Side-chain preferences of a minibinder against a bacterial anti-sigma factor antagonist

A single loop arginine stands out in the otherwise helical site considered here on a bacterial anti-sigma factor antagonist. Beside it lies a leucine-rich surface with charged residues at its margins. The binder is a 79-residue minibinder of three helices. All structures and outcomes below are computed predictions, not laboratory measurements.

Target sequence: MSFTLDRAEDVLTVAVDGQLIVTNRQEFKQAILDAADQGVRIVIVDFTHTGYIDSSGLGALVSLSRRLRDVNGDLRLVGLNDDLRTLFELTRLDALFPLFASRADALASR

Starting binder sequence: PTAEERIQRDVRYAREILKGLTLREVLGHIQTFPDFIAVAENMPDAGDPEGKEHIELLKRTRAAQIERAEEMKRLGIFN

In silico complex, binder last:
């Protein structure tokens, strides 16, 4: 599995190891939606060990952000490397997601 | 601001980002952006005002990438 999930109260942390792409994005998306159905409202996605996100992965993130907003939840991103941050800025996905350097920063903005 | 004004602002921002990239990096974005556009066009909410605005932004950003690559070549920048 390329994802590690850790839940504490209404916060889910999802660590993505390697990449978020067409072959794994539905599993990623479904795991987060299932957690939201069970009461999670803050989802932190940790990309510290992620080297690549393809267009399908970005689409999954946008879709999840919209679904979480419907239940007054929030999708927060941490650990994007420089190449991925540039991609988010060029696509203006940085306007859709709070981007943080660390999990601690993402948690403190509650 | 109008949708057109937001798009123009964001394209200007994209042009500033592109000035910091190597030619290799700009060419890489030119090659991959069609995939991002295709995904955006196929999302369930692509027909919504926000979806349409985002698709147009992506298309214009790709055009800006092409313009920047041509400018870099004219200036002799081949990094």
């Amino acid at each position: 599995m390329s994802f590690t999930l850790d839940r504490a109260e209404d916060v889910l942390t999802v660590a993505v190891d390697g990449q978020l792409i067409v072959t794994n994005r539905q599993e990623f998306k479904q795991a987060i939606l299932d957690a939201a159905d069970q009461g999670v409202r803050i989802v932190i996605v940790d990309f510290t060990h992620t080297g690549y996100i393809d267009s399908s992965g970005l689409g999954a993130l946008v879709s999840l952000s919209r679904r979480l907003r419907d239940v007054n939840g929030d999708l927060r991103l941490v650990g994007l490397n420089d190449d991925l941050r540039t991609l988010f800025e060029l696509t203006r996905l940085d306007a859709l997601f709070p981007l943080f350097a660390s999990r601690a920063d993402a948690l403190a903005s509650r | 601001p109008t949708a057109e004004e937001r798009i123009q602002r964001d394209v200007r921002y994209a042009r500033e980002i592109l000035k910091g990239l190597t030619l290799r990096e700009v060419l890489g974005h030119i090659q991959t952006f069609p995939d991002f556009i295709a995904v955006a066009e196929n999302m369930p909410d692509a027909g919504d005002p926000e979806g349409k605005e985002h698709i147009e932004l992506l298309k214009r950003t790709r055009a800006a990438q092409i313009e920047r690559a041509e400018e870099m070549k004219r200036l002799g920048i081949f990094n």

In the starting model, binder Ile17, Leu18, His29 and Phe33 surround target Leu90, while binder Asp10, Tyr13 and Leu57 meet the target's loop arginine, Arg92. The binder's second helix reaches target Ser55 and Leu58, and the following loop extends to target Val62 and Arg66. Each mutant is made from, and compared with, the best binder so far, called the incumbent.

1. Asp35Asn removes the charge from a second-helix residue that only grazes target Ser55. Versus the incumbent, the mutant is predicted to bind far worse, and it is discarded. The asparagine grazes the same serine, so the contacts do not explain the loss.

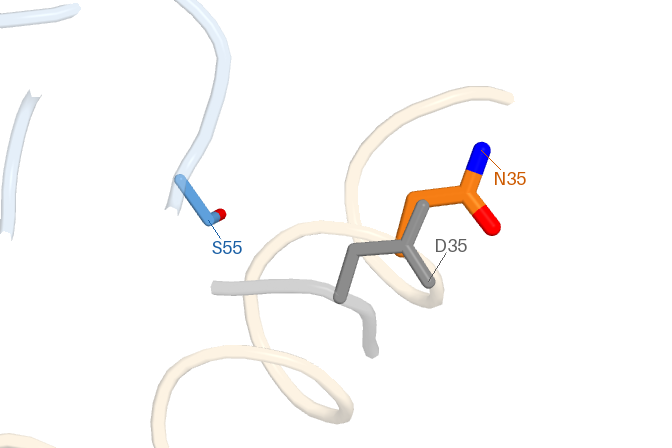
Asp35Asn beside target Ser55, with the old side chain in gray, the new one in orange and the target in blue. Here and below, any dashes link polar atoms that lie close in one sampled model; some don't hold up in repeat predictions, and the text doesn't count them.

2. Leu57Phe enlarges a third-helix residue resting against target Arg92. The mutation is roughly binding-neutral in the prediction, and leucine stays. The ring reaches target Leu90 and Thr91 as well as Arg92, which suggests that extra contact here need not improve the fit.

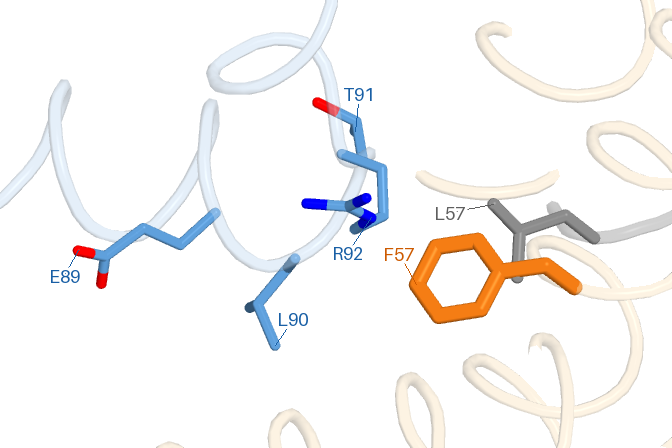
Leu57Phe with target Glu89, Leu90, Thr91 and Arg92.

3. Leu21Gln/Leu58Val/Thr61Tyr alters a loop leucine lying on target Thr86 and two third-helix residues, of which Leu58 meets target Thr91 and Thr61 skims target Leu90. Bearing these substitutions, the binder is expected to bind much less strongly, and none is kept. No reliable arrangement of the complex emerges. Lost leucine packing or crowding by tyrosine could be responsible, but the effects cannot be separated.

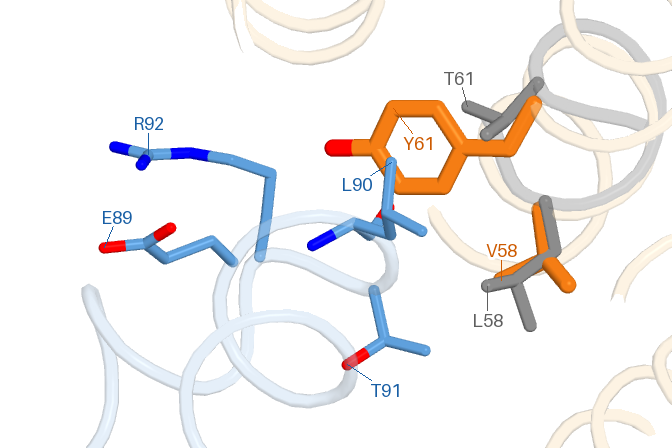
Thr61Tyr and Leu58Val, overlaid on the earlier pose, with target Glu89, Leu90, Thr91 and Arg92.

4. Tyr13Arg replaces a first-helix ring that leans on target Arg92. The mutation strengthens the predicted interaction and gives a new incumbent. Binder Arg13 forms a salt bridge with target Asp94, hydrogen-bonds to the backbone of target Glu89, and lies against both Glu89 and Arg92. These polar contacts probably outweigh the cost of bringing two arginines together.

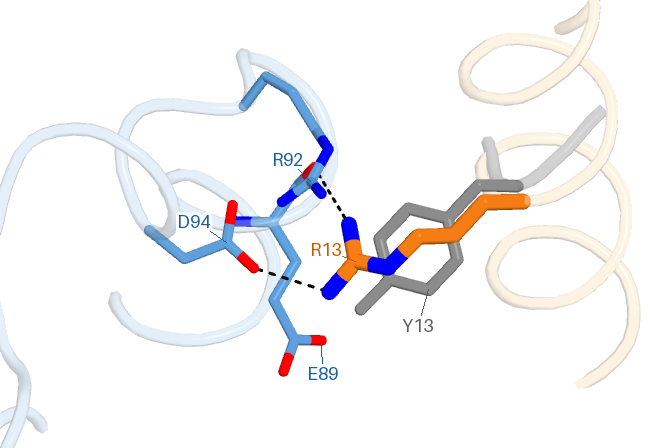
Tyr13Arg with target Glu89, Arg92 and Asp94.

5. His29Leu places an aliphatic side chain where a second-helix histidine contacts target Leu90. Versus the incumbent, the mutant is computed to bind worse, so histidine remains. Leucine keeps that contact, but binder Leu18 loses its own with Leu90. Binder Arg13 trades its hydrogen bond to target Glu89 for a salt bridge and stops packing against target Arg92. The substitution seems to unsettle its neighbours.

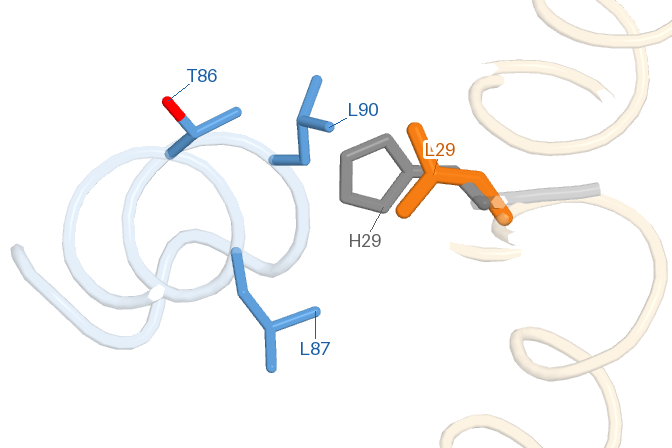
His29Leu with target Thr86, Leu87 and Leu90.

6. Ile17Tyr introduces a phenol ring at a first-helix position packed against target Glu89 and Leu90. It is a large loss for predicted binding and is rejected. The binder can no longer be placed with confidence, perhaps because a long, rigid ring does not fit the space that isoleucine occupies.

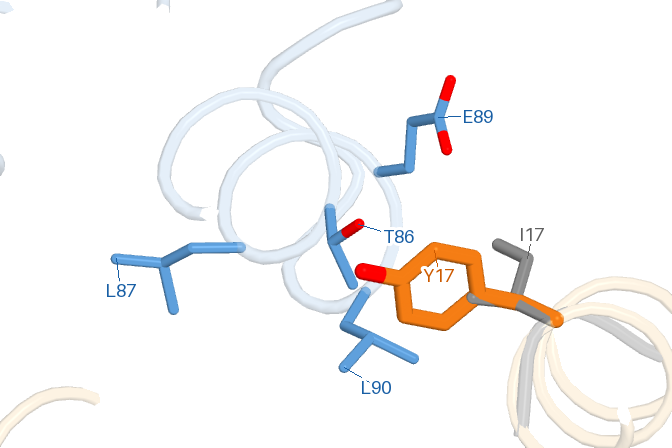
Ile17Tyr, overlaid on the earlier pose, with target Thr86, Leu87, Glu89 and Leu90.

7. Ala14Leu adds bulk to a first-helix residue that scarcely reaches target Leu90. With this substitution, the binder is predicted to bind less strongly, and alanine is retained. The leucine does pack against Leu90, but adjacent binder Arg13 loses its hydrogen bond to target Glu89 and its packing with Glu89 and Arg92. The new contact apparently costs more than it returns.

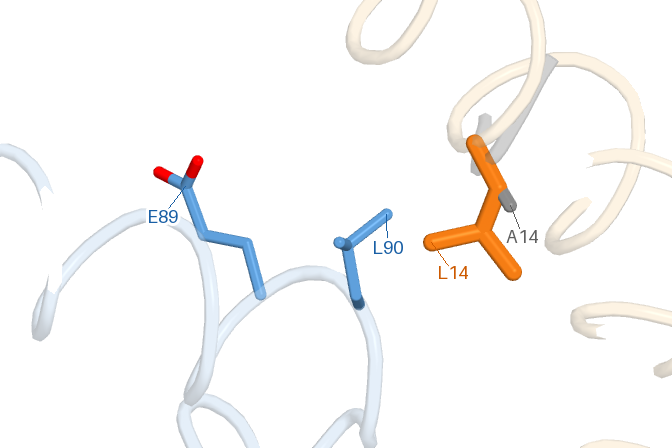
Ala14Leu with target Glu89 and Leu90.

8. Ile17Lys/Phe33Trp/Asp45Glu changes the isoleucine on target Glu89 and Leu90, the second-helix phenylalanine on target Leu90 and Thr91, and the loop aspartate paired with target Arg66. The combination greatly weakens the modelled interaction and is dropped. The complex is too uncertain for contacts to be read. Added charge and bulk around target Leu90 are plausible causes, though neither is isolated.

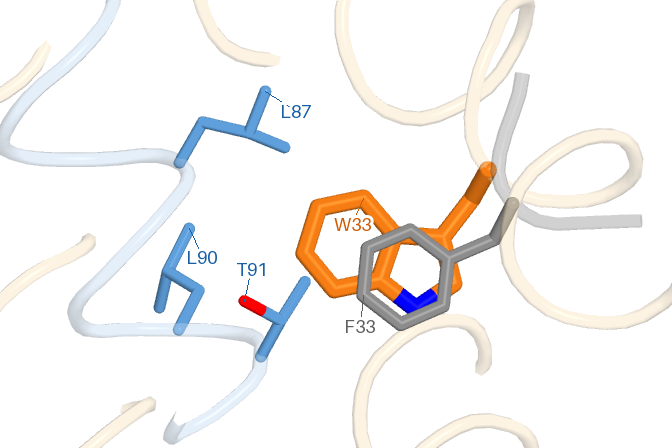
Phe33Trp with target Leu87, Leu90 and Thr91.

9. Ala40Leu extends a second-helix residue that has no persistent contact with the target. Versus the incumbent, the mutant is predicted to bind better, and it takes over. Leu40 reaches target Val62, and binder His29 gains target Leu87. Binder Phe36 exchanges packing against target Ser55 and Leu87 for contact with Leu93 and a backbone hydrogen bond to Ser55. Covering the nonpolar valine probably helps, as may the adjusted seating of the helix.

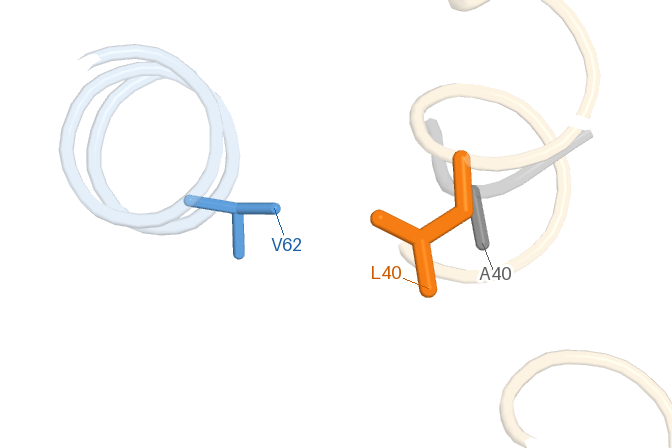
Ala40Leu with target Val62.

10. Leu40Phe enlarges the newly installed leucine on target Val62. The mutation is a loss for computed binding, and Leu40 stays. The ring touches target Val62 and Leu93, while binder Phe36 returns to packing against target Ser55 and Leu87, giving up Thr91, Leu93 and its backbone hydrogen bond. The two rings may compete for space, making leucine a better size than either alanine or phenylalanine.

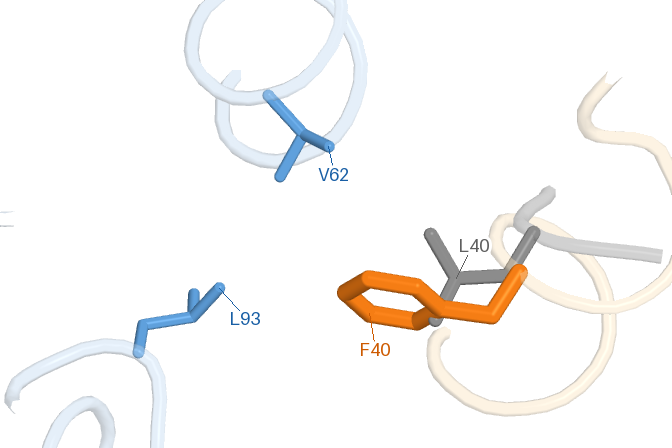
Leu40Phe with target Val62 and Leu93.

11. Glu25Asp/Phe33Tyr/Asp45Lys shortens a second-helix acid near target Asp83, adds a hydroxyl to the ring on target Leu90 and Thr91, and reverses the charge facing target Arg66. So substituted, the binder is expected to bind far less strongly, and the incumbent stands. No dependable binding geometry is found. Lysine might repel the arginine, and the hydroxyl might be costly to bury, but no single mutation can be blamed.

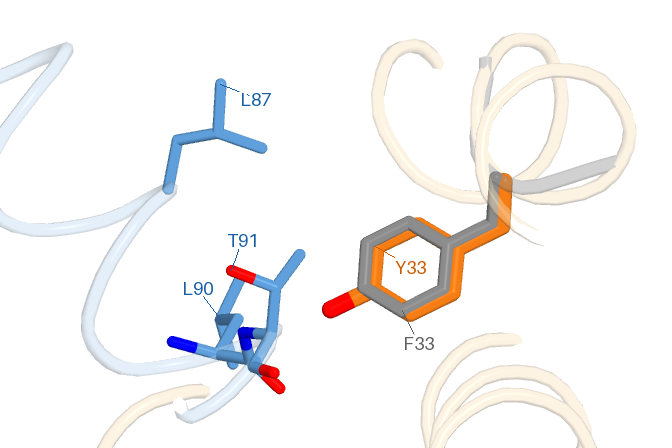
Phe33Tyr, overlaid on the earlier pose, with target Leu87, Leu90 and Thr91.

12. Asp45Glu, now alone, lengthens the loop acid that packs and forms a salt bridge with target Arg66. It leaves the predicted interaction about the same and is not adopted. Glutamate keeps the packing without the salt bridge, so that ion pair appears dispensable. This also points toward the other mutations as the source of the loss in mutant 8.

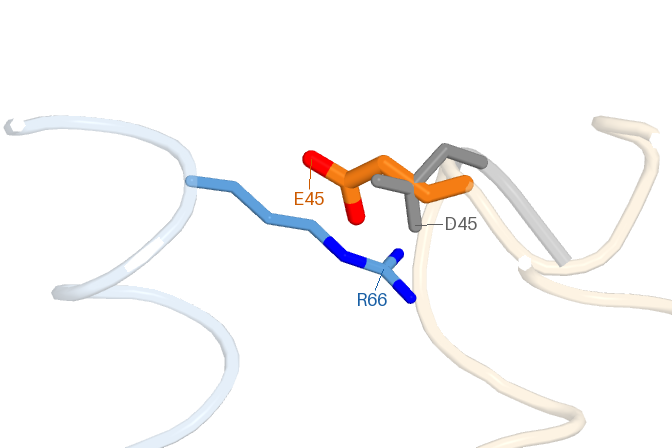
Asp45Glu with target Arg66.

13. Phe36Gln replaces a second-helix residue that lies across target Leu58, Thr91 and Leu93 and makes a backbone hydrogen bond to target Ser55. Versus the incumbent, the mutant binds far worse in the prediction and is set aside. Glutamine retains only the Leu58 contact, and binder Leu40 parts from target Val62. A flexible amide seems a poor substitute for a broad nonpolar ring on this surface.

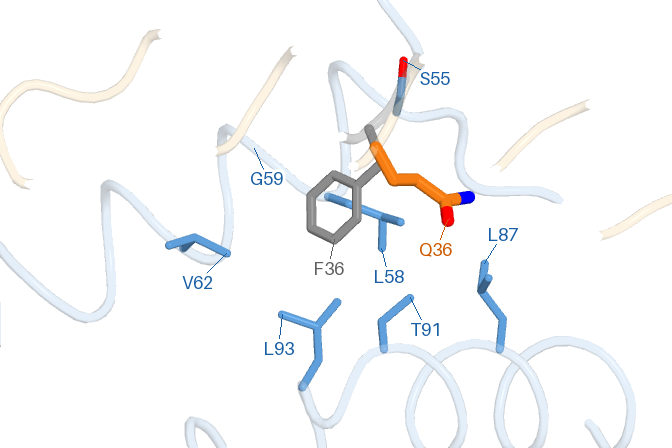
Phe36Gln with target Ser55, Leu58, Val62, Thr91 and Leu93 among the surrounding residues.

14. Leu27Tyr/Pro34Lys/Met43Asp changes two second-helix residues with no lasting target contact and a loop methionine resting on target Gly59, Val62 and Ser63. The set is a gain for predicted binding, and all three are carried forward. Tyr27 and Lys34 remain off the interface, and Asp43 only brushes target Gly59 and Ser63. Binder Thr32 gains a backbone hydrogen bond to target Ser55, and binder Phe36 reaches target Val62. Binder Asp45 exchanges its packing and salt bridge with target Arg66 for a hydrogen bond to Ser63, while binder Leu21 leaves target Thr86. Removing proline may regularize the helix, but the credit cannot be divided.

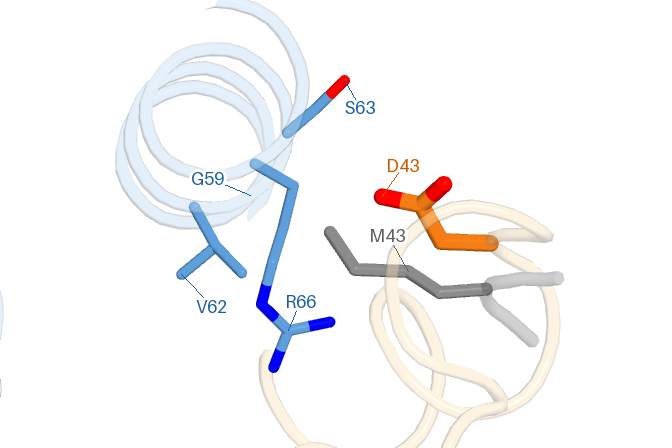
Met43Asp with target Gly59, Val62, Ser63 and Arg66.

15. Phe33Asp/Leu40Ile/Asp43His alters the ring on target Leu90 and Thr91, the leucine on target Val62, and the loop acid near target Gly59 and Ser63. Bearing these substitutions, the binder is computed to bind less strongly, and none is retained. Asp33 merely skims target Thr91, Ile40 makes no stable contact, and His43 lightly touches target Ser63 and Arg66. Binder Asp45 packs against target Arg66 but loses its hydrogen bonds to that residue and Ser63. Reduced nonpolar coverage is a likely cause.

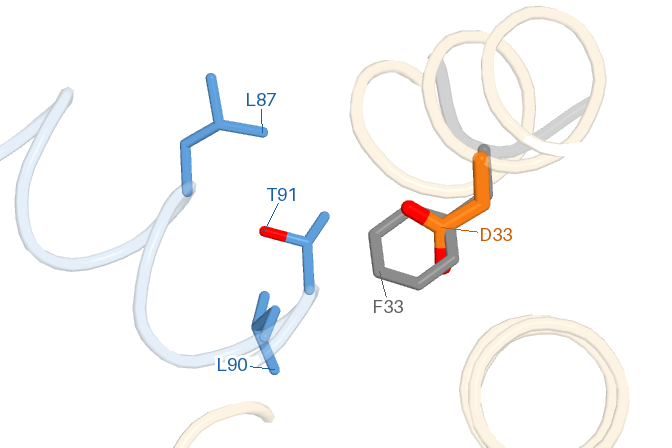
Phe33Asp with target Leu87, Leu90 and Thr91.

16. Phe33Tyr/Phe36Ala/Asp43Asn changes the ring on target Leu90 and Thr91, the ring spanning target Leu58, Val62, Thr91 and Leu93, and the acid grazing target Gly59 and Ser63. Together they sharply weaken the predicted interaction and are discarded. The binder's position is left unresolved. Removal of the Phe36 ring would fit the result for Phe36Gln, although the accompanying mutations may contribute.

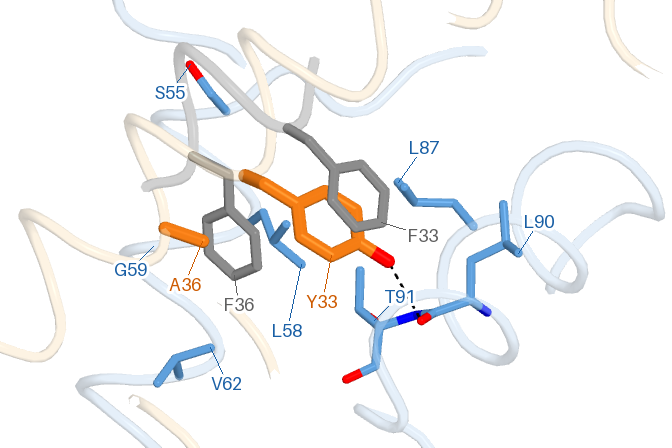
Phe36Ala and Phe33Tyr, overlaid on the earlier pose, with target residues including Leu58, Val62, Leu90 and Thr91.

17. Arg13Ala/Ile17Lys/Thr32Phe replaces the arginine paired with target Asp94, the isoleucine on target Glu89 and Leu90, and the second-helix threonine with a backbone hydrogen bond to target Ser55. Versus the incumbent, the mutant is predicted to bind worse and is not kept. Lys17 forms a salt bridge with target Glu89 while still touching Leu90, and Phe32 contacts target Asp54, Ser55, Leu58 and Leu87. However, Ala13 has no steady partner, and binder His29 loses target Leu87 and Leu90. These losses presumably outweigh the additions.

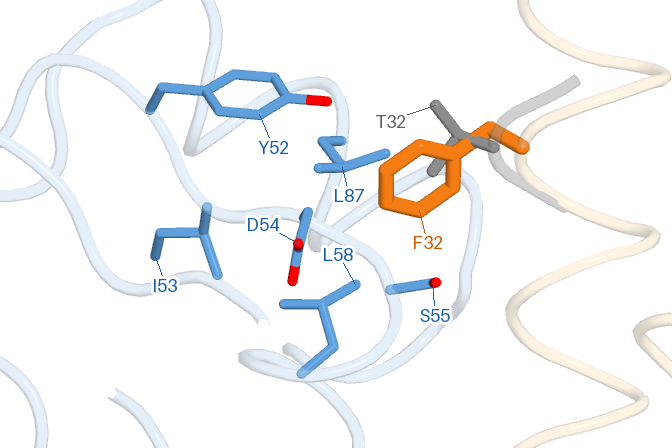
Thr32Phe with target Tyr52, Ile53, Asp54, Ser55, Leu58 and Leu87.

The best design is mutant 14, which carries Tyr13Arg/Leu27Tyr/Pro34Lys/Ala40Leu/Met43Asp. It is predicted to bind far better than the starting design, and its interface is modelled with confidence.

Final binder sequence: PTAEERIQRDVRRAREILKGLTLREVYGHIQTFKDFIAVLENDPDAGDPEGKEHIELLKRTRAAQIERAEEMKRLGIFN

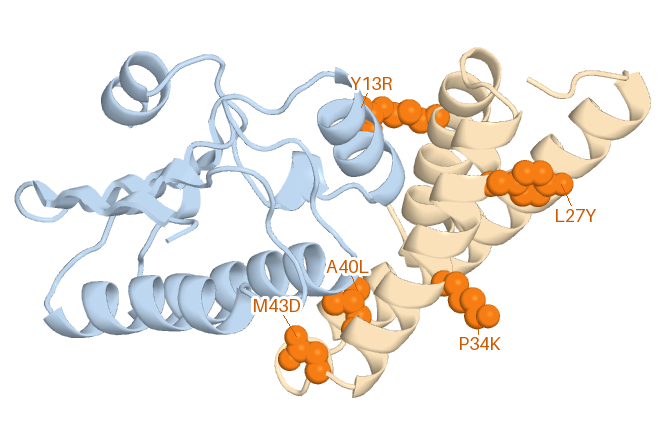
The final complex, with the target in pale blue, the binder in pale orange and the side chains that differ from the start as orange spheres.

The predictions favor a closely fitted, largely nonpolar centre. Binder position 36 is best served by phenylalanine over target Leu58, Val62, Thr91 and Leu93, and position 40 by a medium-sized leucine on target Val62. Around target Leu90, the preferred binder residues are a compact, branched Ile17, a small Ala14, and histidine rather than leucine at position 29. Binder Phe33 belongs to this group too, although it is only ever changed alongside other residues.

At the margins, the predictions favor complementary charge, most clearly binder Arg13 opposite target Asp94. The final model also pairs binder Asp10, Asp45, Asp48 and Glu50 with target Arg92, Arg67, Arg66 and Arg69, respectively, though the individual worth of these pairs is untested. Binder Tyr27, Lys34 and Asp43 are favored as a set despite making little direct contact.

The changes to avoid are a polar replacement such as glutamine at binder position 36, added bulk at positions 14 and 17, phenylalanine at position 40 and, for reasons the contacts do not reveal, asparagine in place of Asp35. On this target, a new contact tends to improve predicted binding only when the neighbouring residues can still make good contacts of their own.